# Minibinder substitutions against a Citrobacter freundii EAL domain-containing protein

The target was an EAL domain-containing protein from Citrobacter freundii.

Target sequence: MITTTRQLPILFSDASELLARFLTCAPVKTLNAAILQRQFQPVYQPIFNSQTGEIAGIEVLARWTHPQYGAIPPDIFIPLAEEHGLIASLTHQLIQQVIADLQSRLPLFPNGLYLNLNLSPENCLDPRFVVVY

Starting binder sequence: MDEYLEVLRKNGINLSPEEQKVLFKFVEAEEKNALTAEELAIFVEIMKKYGGKKFKKTLKELFEVYKKRKQ

Folding the sequences together gives this model.
Amino acid sequence: MITTTRQLPILFSDASELLARFLTCAPVKTLNAAILQRQFQPVYQPIFNSQTGEIAGIEVLARWTHPQYGAIPPDIFIPLAEEHGLIASLTHQLIQQVIADLQSRLPLFPNGLYLNLNLSPENCLDPRFVVVY
Amino acid sequence: MDEYLEVLRKNGINLSPEEQKVLFKFVEAEEKNALTAEELAIFVEIMKKYGGKKFKKTLKELFEVYKKRKQ
């Protein structure tokens, strides 16, 4: 593979540099403002019953795209939110969006489908919410 | 002939181009098997059309194709 040194488009910086700026420029204040401004979006991971192969649950994950810093990884912002007591606020904002997304689609899903929205750092890396019976 | 399409044909699964796009994107999303609400709906509709067992088998085979391409 040929690795070429390219000028990045003038409109954005290296992702590592943007993340470093986020971390050094009052990241907690930035995080709190982002919650108030609804900069977080839910994304959905299907969870399957291992015996039937049918969907049994949905795990809701948080994604953050900041207007200036771009995508900020959950591995960075979830622990920060937990350390500073912002998980409840973030969860409440996401629940509103999840309800809107799923309300019109409820008939598509089987009875007994579970929905898991737990934004602890443990949940971000721990698949324990995939257990289905 | 795309190897993904051969997996679908072998398993008796016939998908529209839009359905193929969602399914193959899910397979190729590696650690981020996460979908928008619209993508999730399409994904579940495919599963319901063909049944969970056939769908699961097909997904496993698609992931195996993807893994080989990544070597």

All structures and outcomes here were predicted by computation, and none was tested experimentally.

Step 1. N33→D/A41→L was predicted to weaken binding relative to the starting design, which remained the incumbent. On binder helix 3, leucine settled against target R105 and F109, where alanine had only grazed R105 and L108. Loop residue 33 stayed peripheral. Binder E45 lost its contact with target L108, and binder K53 its backbone hydrogen bond to target T52, losses that may have outweighed the added packing.

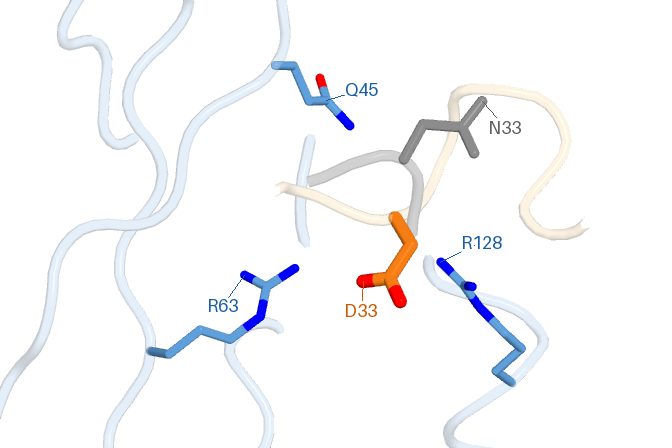
N33→D near target Q45, R63 and R128, with the old side chain in gray, the new one in orange and target residues in blue. Each close-up shows one of several predicted models, with close polar atoms joined by dashes; a bond that most other predictions lack is treated as absent in the text.

Step 2. T36→S/A41→G/L59→F ranked lower than the incumbent. Loop residue 36 still skimmed target Y44, while glycine at 41 kept only a faint contact with target L108. On binder helix 4, phenylalanine did not retain L59's contact with target F48. Lost hydrophobic contact and glycine's poor helix propensity were both plausible costs.

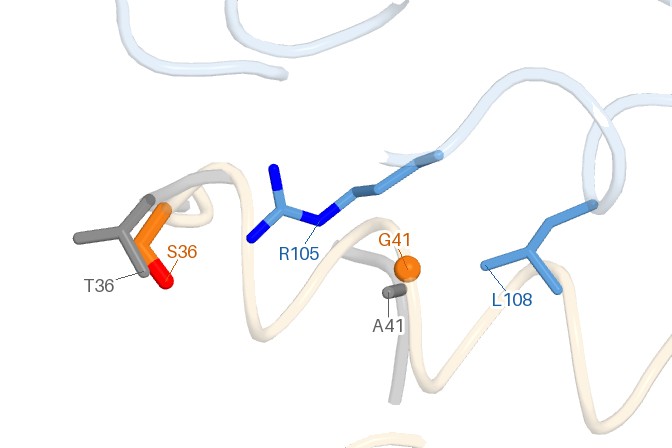
A41→G and T36→S, shown with target R105 and L108.

Step 3. The calculation disfavored E45→D/K53→Q. On helix 3, the shorter aspartate hardly reached target L108, against which glutamate had rested. Glutamine on helix 4 lay against target T52 and hydrogen-bonded to the backbone of Q51 and T52, where lysine had bonded only to T52. These additions may not have compensated for the looser contact with L108.

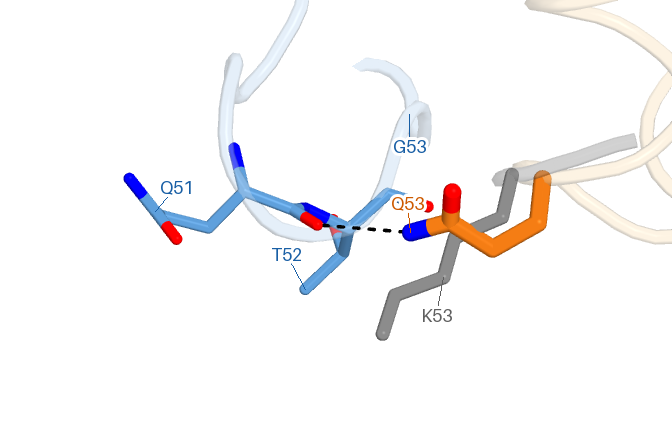
K53→Q beside target Q51, T52 and G53.

Step 4. K32→F/K56→D was predicted to weaken binding greatly, and the binder could not be placed reliably. Loop residue K32 had only brushed target R63, whereas K56 on helix 4 had hydrogen-bonded to the backbone of target S50 and lain against G53. Aspartate's side chain could not donate such a bond, but either substitution might have been responsible.

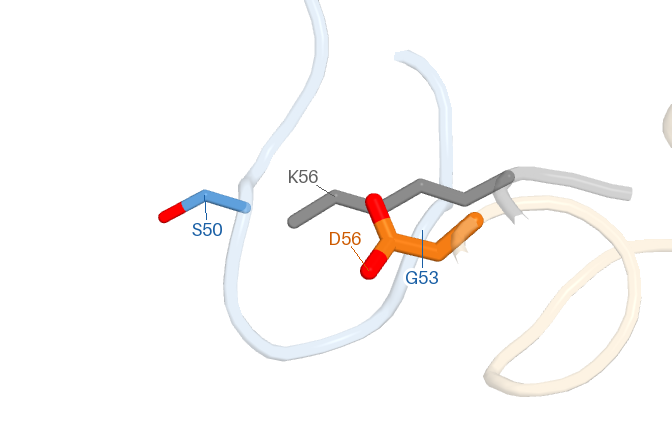
K56→D with target S50 and G53.

Step 5. A34→G/K56→Q ranked lower. Glycine gave up the contact between the binder's loop and target V43, and glutamine lost lysine's hold on target S50 and G53. The binder moved, and its helix 3 residues L40, E45 and K48 lost contacts with target L108 or F109. The effects thus extended well beyond the substituted positions.

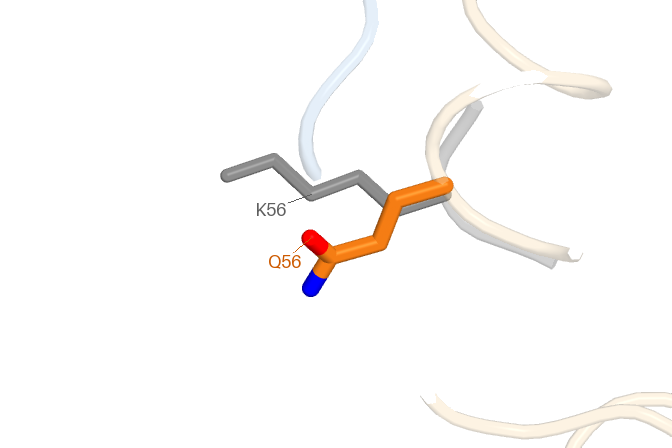
K56→Q, with the old binder overlaid on the new pose and no target residue near enough to draw.

Step 6. A34→I/A37→Q/K56→H was strongly disfavored by the calculation, which gave no dependable binding arrangement. Binder A34 had sat against target V43, and A37, on helix 3, against target D101. Larger side chains may have crowded these close approaches, although the simultaneous replacement of K56 left the cause open.

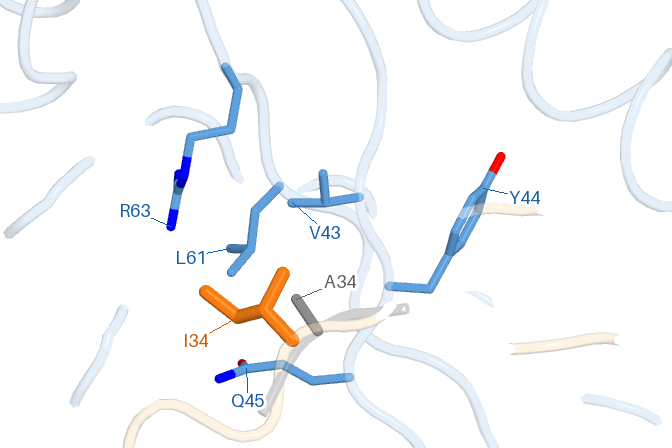
A34→I among target V43, Y44, Q45, L61 and R63.

Step 7. A37→L/E45→R/G52→M ranked far lower, and the binder's position became uncertain. Previously, binder A37 had met target D101, E45 had met target L108, and G52 on helix 4 had skirted the target's T52–E54 loop. Every replacement added bulk and one reversed a charge, so crowding was possible, but no new contacts could be trusted to confirm it.

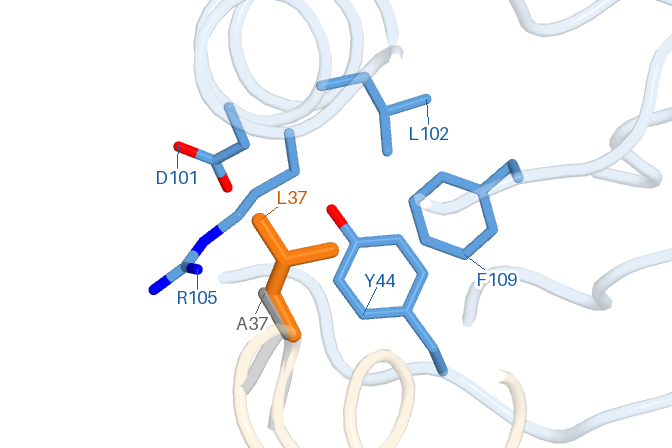
A37→L with target Y44, D101, L102, R105 and F109.

Step 8. I13→L/K32→G left predicted binding essentially unchanged, and the incumbent was kept. Both positions lay in binder loops. Residue 13 had no lasting contact with the target in either form, and residue 32 went from brushing target R63 to brushing Q45, L61 and R63. The lysine side chain appeared dispensable.

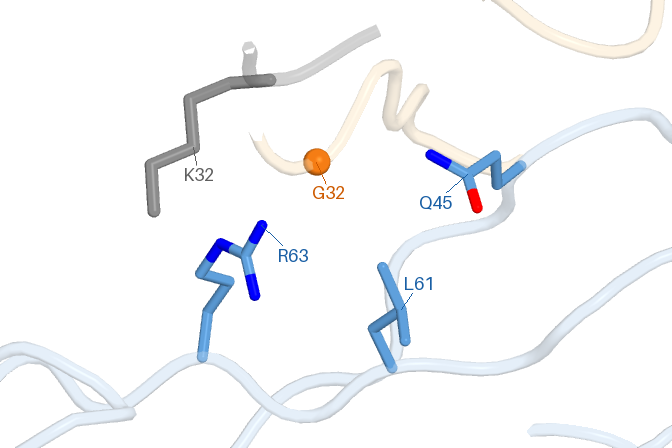
K32→G near target Q45, L61 and R63.

Step 9. E38→M/F43→L/K48→E was predicted to weaken binding. All lay on binder helix 3. Residue 38 lost a marginal contact with target R105. F43 had rested on target P46 and F48, but leucine only grazed P46 and I55. Glutamate at 48 touched target L108 without lysine's hydrogen bond to its backbone. The binder also repositioned, and its L40 left target P46 and I58, suggesting a poorer fit against the hydrophobic strand residues.

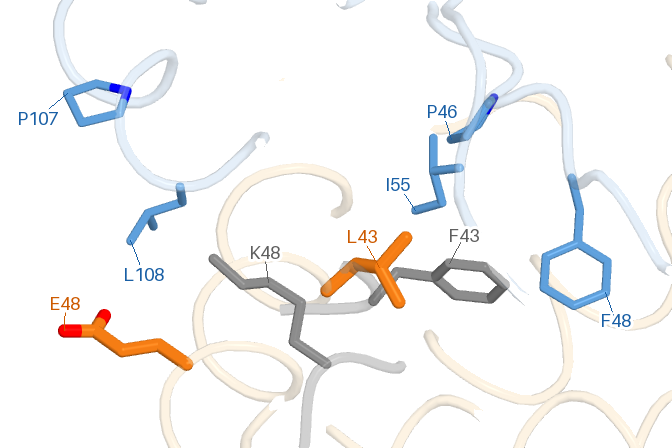
F43→L and K48→E with target P46, F48, I55, P107 and L108.

Step 10. E31→D/A41→I/F63→N was predicted to strengthen binding and became the incumbent. Loop residue 31, previously unengaged, made a hydrogen bond to target Q45 through its backbone. Isoleucine at 41 nestled against target L108, F109 and R105, whose long side chain also offers nonpolar surface. Residue 63 on helix 4 stayed clear of the target. The added contacts plausibly helped, though leucine at 41 had ranked lower in another combination, so bulk there was no guarantee.

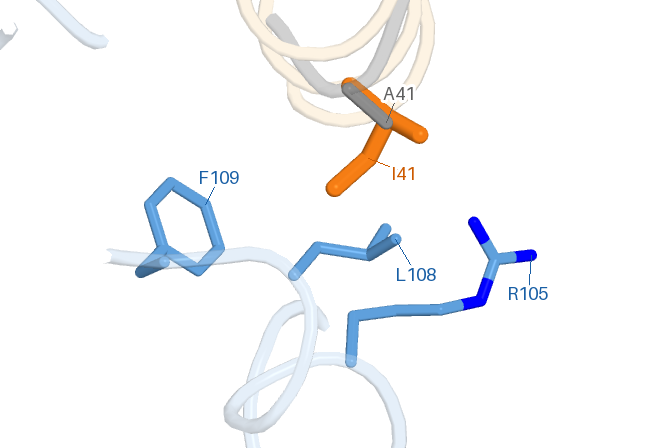
A41→I against target R105, L108 and F109.

Step 11. M47→E/K56→Y ranked far below the new incumbent. Methionine on helix 3 had spanned target F48, E54 and I55, whereas glutamate retained only I55. Tyrosine exchanged lysine's hydrogen bond for packing against target F48, S50, G53 and F129. Binder F26 and V27 gained contacts with target R128, but hydrogen bonds from binder N33, K48 and G52 disappeared. A negative charge near target E54 and hydrophobic I55 was a plausible liability.

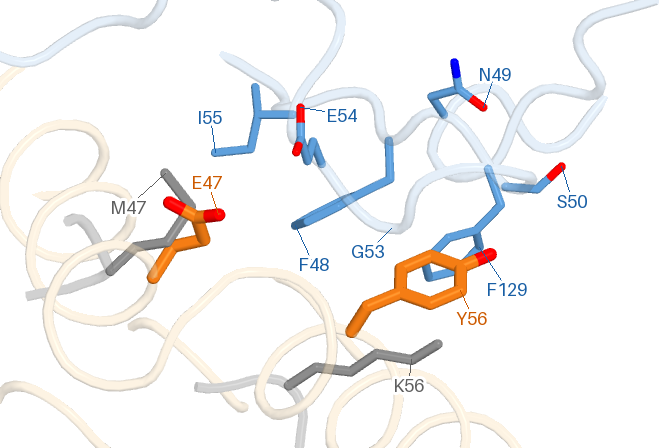
K56→Y and M47→E with target F48, S50, G53, E54, I55 and F129.

Step 12. The calculation favored F26→Y/M47→H, which was carried forward. On helix 2, tyrosine preserved the aromatic contact with target P46. Histidine at 47 gave up target F48 but kept E54 and I55 and added a hydrogen bond to the backbone of G53. Binder L59 picked up target F48, while binder K48 lost its bond to target L108. A compact ring able to both pack and donate a hydrogen bond may have suited this target loop, though the two substitutions were not separated.

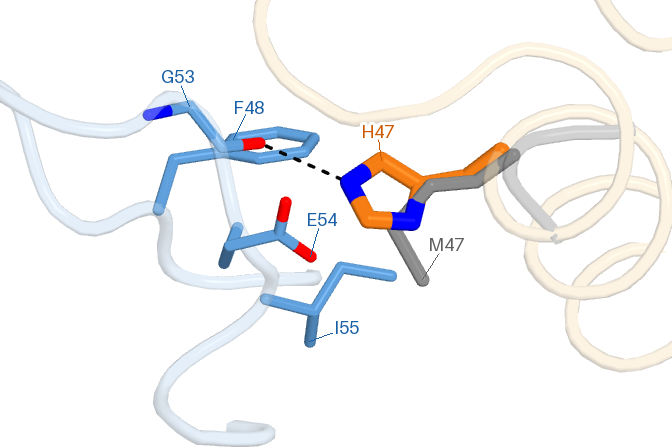
M47→H beside target F48, G53, E54 and I55.

Step 13. L40→M/G52→R was disfavored. Methionine on helix 3 kept leucine's contacts with target Y44 and I58 but traded F109 for P46. Arginine lay along the target's T52–E54 loop, hydrogen-bonded to the T52 backbone and formed a salt bridge with E54, where glycine had made a backbone hydrogen bond. Binder L35, K56 and L59 lost packing, however, which may have cost more than a salt bridge could return.

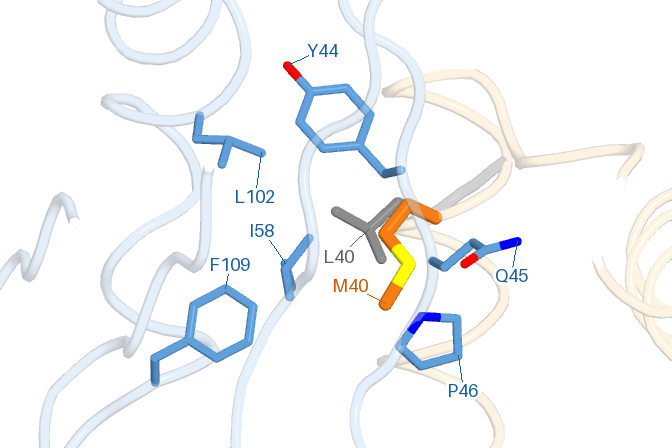
L40→M among target Y44, P46, I58, L102 and F109.

Step 14. L40→K/L59→I was predicted to weaken binding sharply, leaving no credible placement for the binder. L40 had sat among target Y44, I58 and F109, and L59 against target F48. Burying a charged lysine in that hydrophobic cluster seemed the likelier problem, although the change at 59 could have contributed.

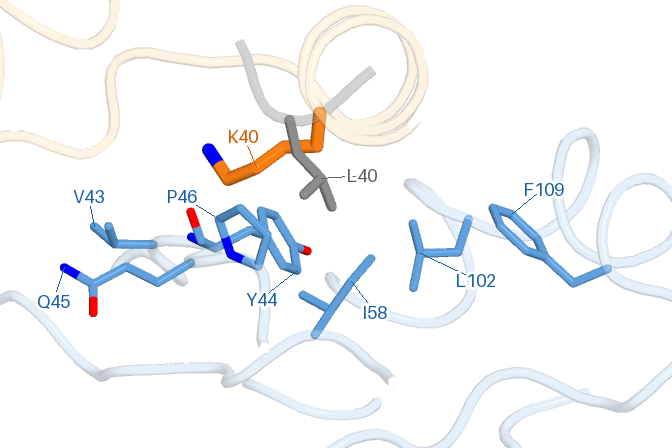
L40→K with target Y44, P46, I58, L102 and F109.

Step 15. V44→A/G52→A ranked higher and replaced the incumbent. On helix 3, alanine at 44 released target I55 but kept L108 and F109. Alanine at 52 lay against target G53 and E54, in place of glycine's backbone hydrogen bond. Binder K48 gained packing against target L108 and a hydrogen bond to the P107 backbone, while binder L59 lost target F48. Alanine favors helices more than valine or glycine does, so steadier helices may have contributed.

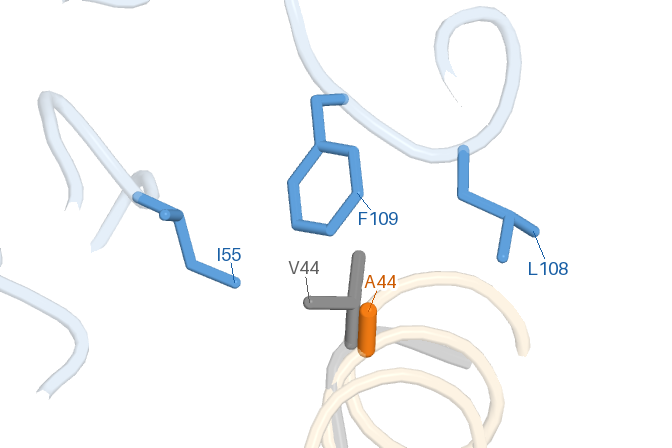
V44→A facing target I55, L108 and F109.

Step 16. K32→G/K56→Y ranked about level with the incumbent and was not adopted. Residue 32 remained marginal near target Q45. Tyrosine again replaced the hydrogen bond to target S50 with packing against F48, S50 and G53. Its tolerance here suggested that M47→E had been the main problem in step 11, although the surrounding sequence had since changed.

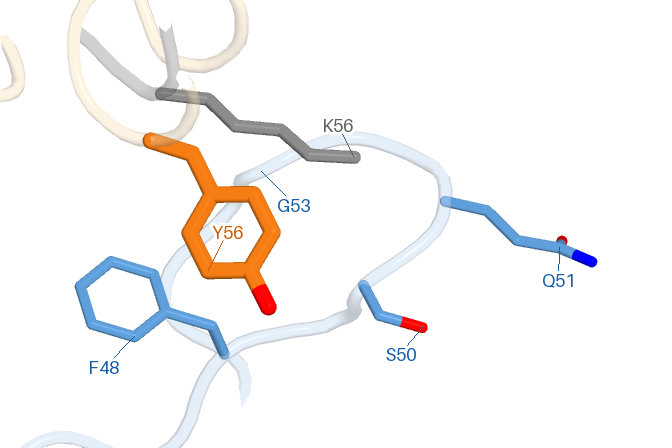
K56→Y with target F48, S50, Q51 and G53.

Step 17. L35→F/A44→R/F55→H made little difference to predicted binding, so the incumbent stayed. Loop residue 35 kept its backbone hydrogen bond with target Y44 and its contact with P46, and histidine on helix 4 still met target F48. Arginine retained target L108 and F109, reached I55 and hydrogen-bonded to the L108 backbone, while binder K48 lost its contacts with P107 and L108. Arginine appeared to take over K48's role, showing that position 44 need not be small.

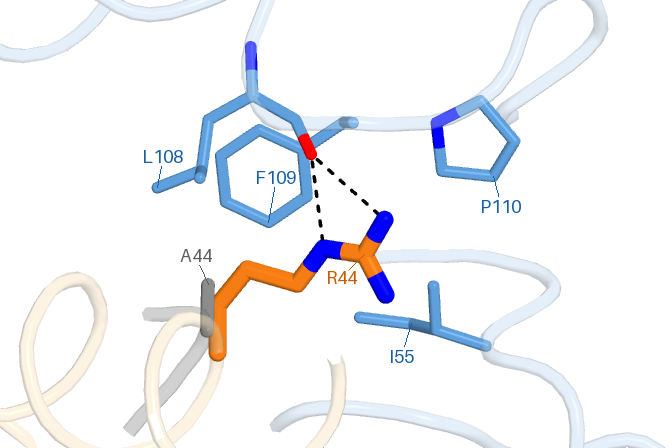
A44→R with target I55, L108, F109 and P110.

Step 18. T36→Q/H47→Y was strongly disfavored. Residue 36 still only skimmed target Y44. Tyrosine kept histidine's contacts with target E54 and I55, but its hydrogen bond went to the backbone of I55 instead of G53, and binder N33 lost its bond to target Q45. The longer side chain may have fitted less well, but these modest contact changes did not explain so large a drop.

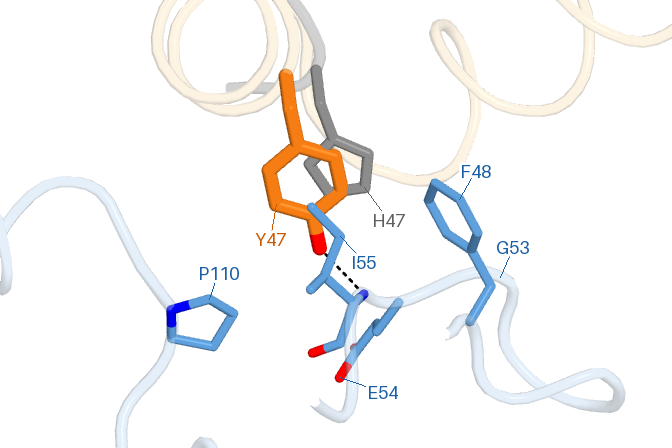
H47→Y beside target F48, G53, E54, I55 and P110.

Step 19. K32→G/T36→P was neutral in the calculation and was not retained. Residue 32 stayed in light contact with target Q45. Proline grazed target V43 as well as Y44, and binder L35 lost its contact with target P46. Neither substituted side chain engaged the target firmly, consistent with the unchanged ranking.

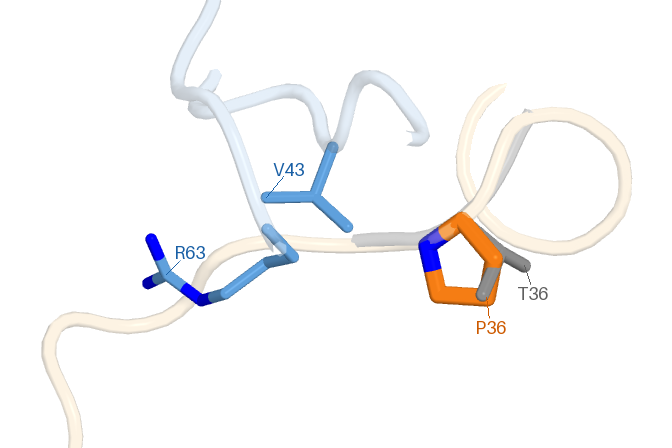
T36→P near target V43 and R63.

The best design was the incumbent from step 15, carrying F26→Y/E31→D/A41→I/V44→A/M47→H/G52→A/F63→N. It ranked far above the starting design, and its interface was predicted with confidence.

Final binder sequence: MDEYLEVLRKNGINLSPEEQKVLFKYVEAEDKNALTAEELIIFAEIHKKYGAKKFKKTLKELNEVYKKRKQ

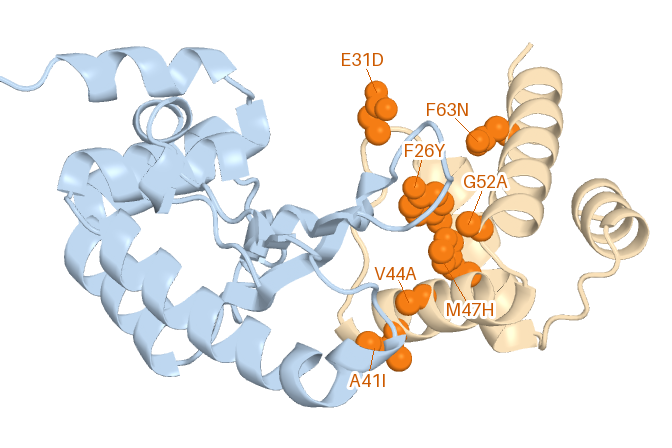
The whole final complex, with the target in pale blue, the binder in pale orange and side chains differing from the start as orange spheres.

The predictions favored a binder that covered the target's hydrophobic strand residues and its L108/F109 patch. Binder L40 bridged target Y44, I58 and F109, with I41, A44 and E45 continuing the contact across R105, L108 and F109. Position 44 accepted alanine or a long arginine. Aromatic side chains at binder 26, 43 and 55 covered target P46 and F48, and alanines at 34 and 37 fitted against target V43 and D101.

Around this core, the favored design used hydrogen bonds. Binder L35 paired its backbone with target Y44, D31 and N33 bonded to target Q45, and H47, K48 and K56 reached the target backbone at G53, P107 and S50, respectively. Histidine at 47 and alanine at 52 suited the target's G53–I55 loop, while binder 32 tolerated glycine and 56 could accept tyrosine.

The calculation disfavored designs with lysine or methionine at binder 40, glutamate or tyrosine at 47, leucine at 43, larger residues at 34 or 37, long side chains at 52, or aspartate, glutamine or histidine at 56. Each was tried alongside other substitutions, so these preferences remained inferences. Added contacts alone did not ensure a higher rank, and often came with losses elsewhere in the interface.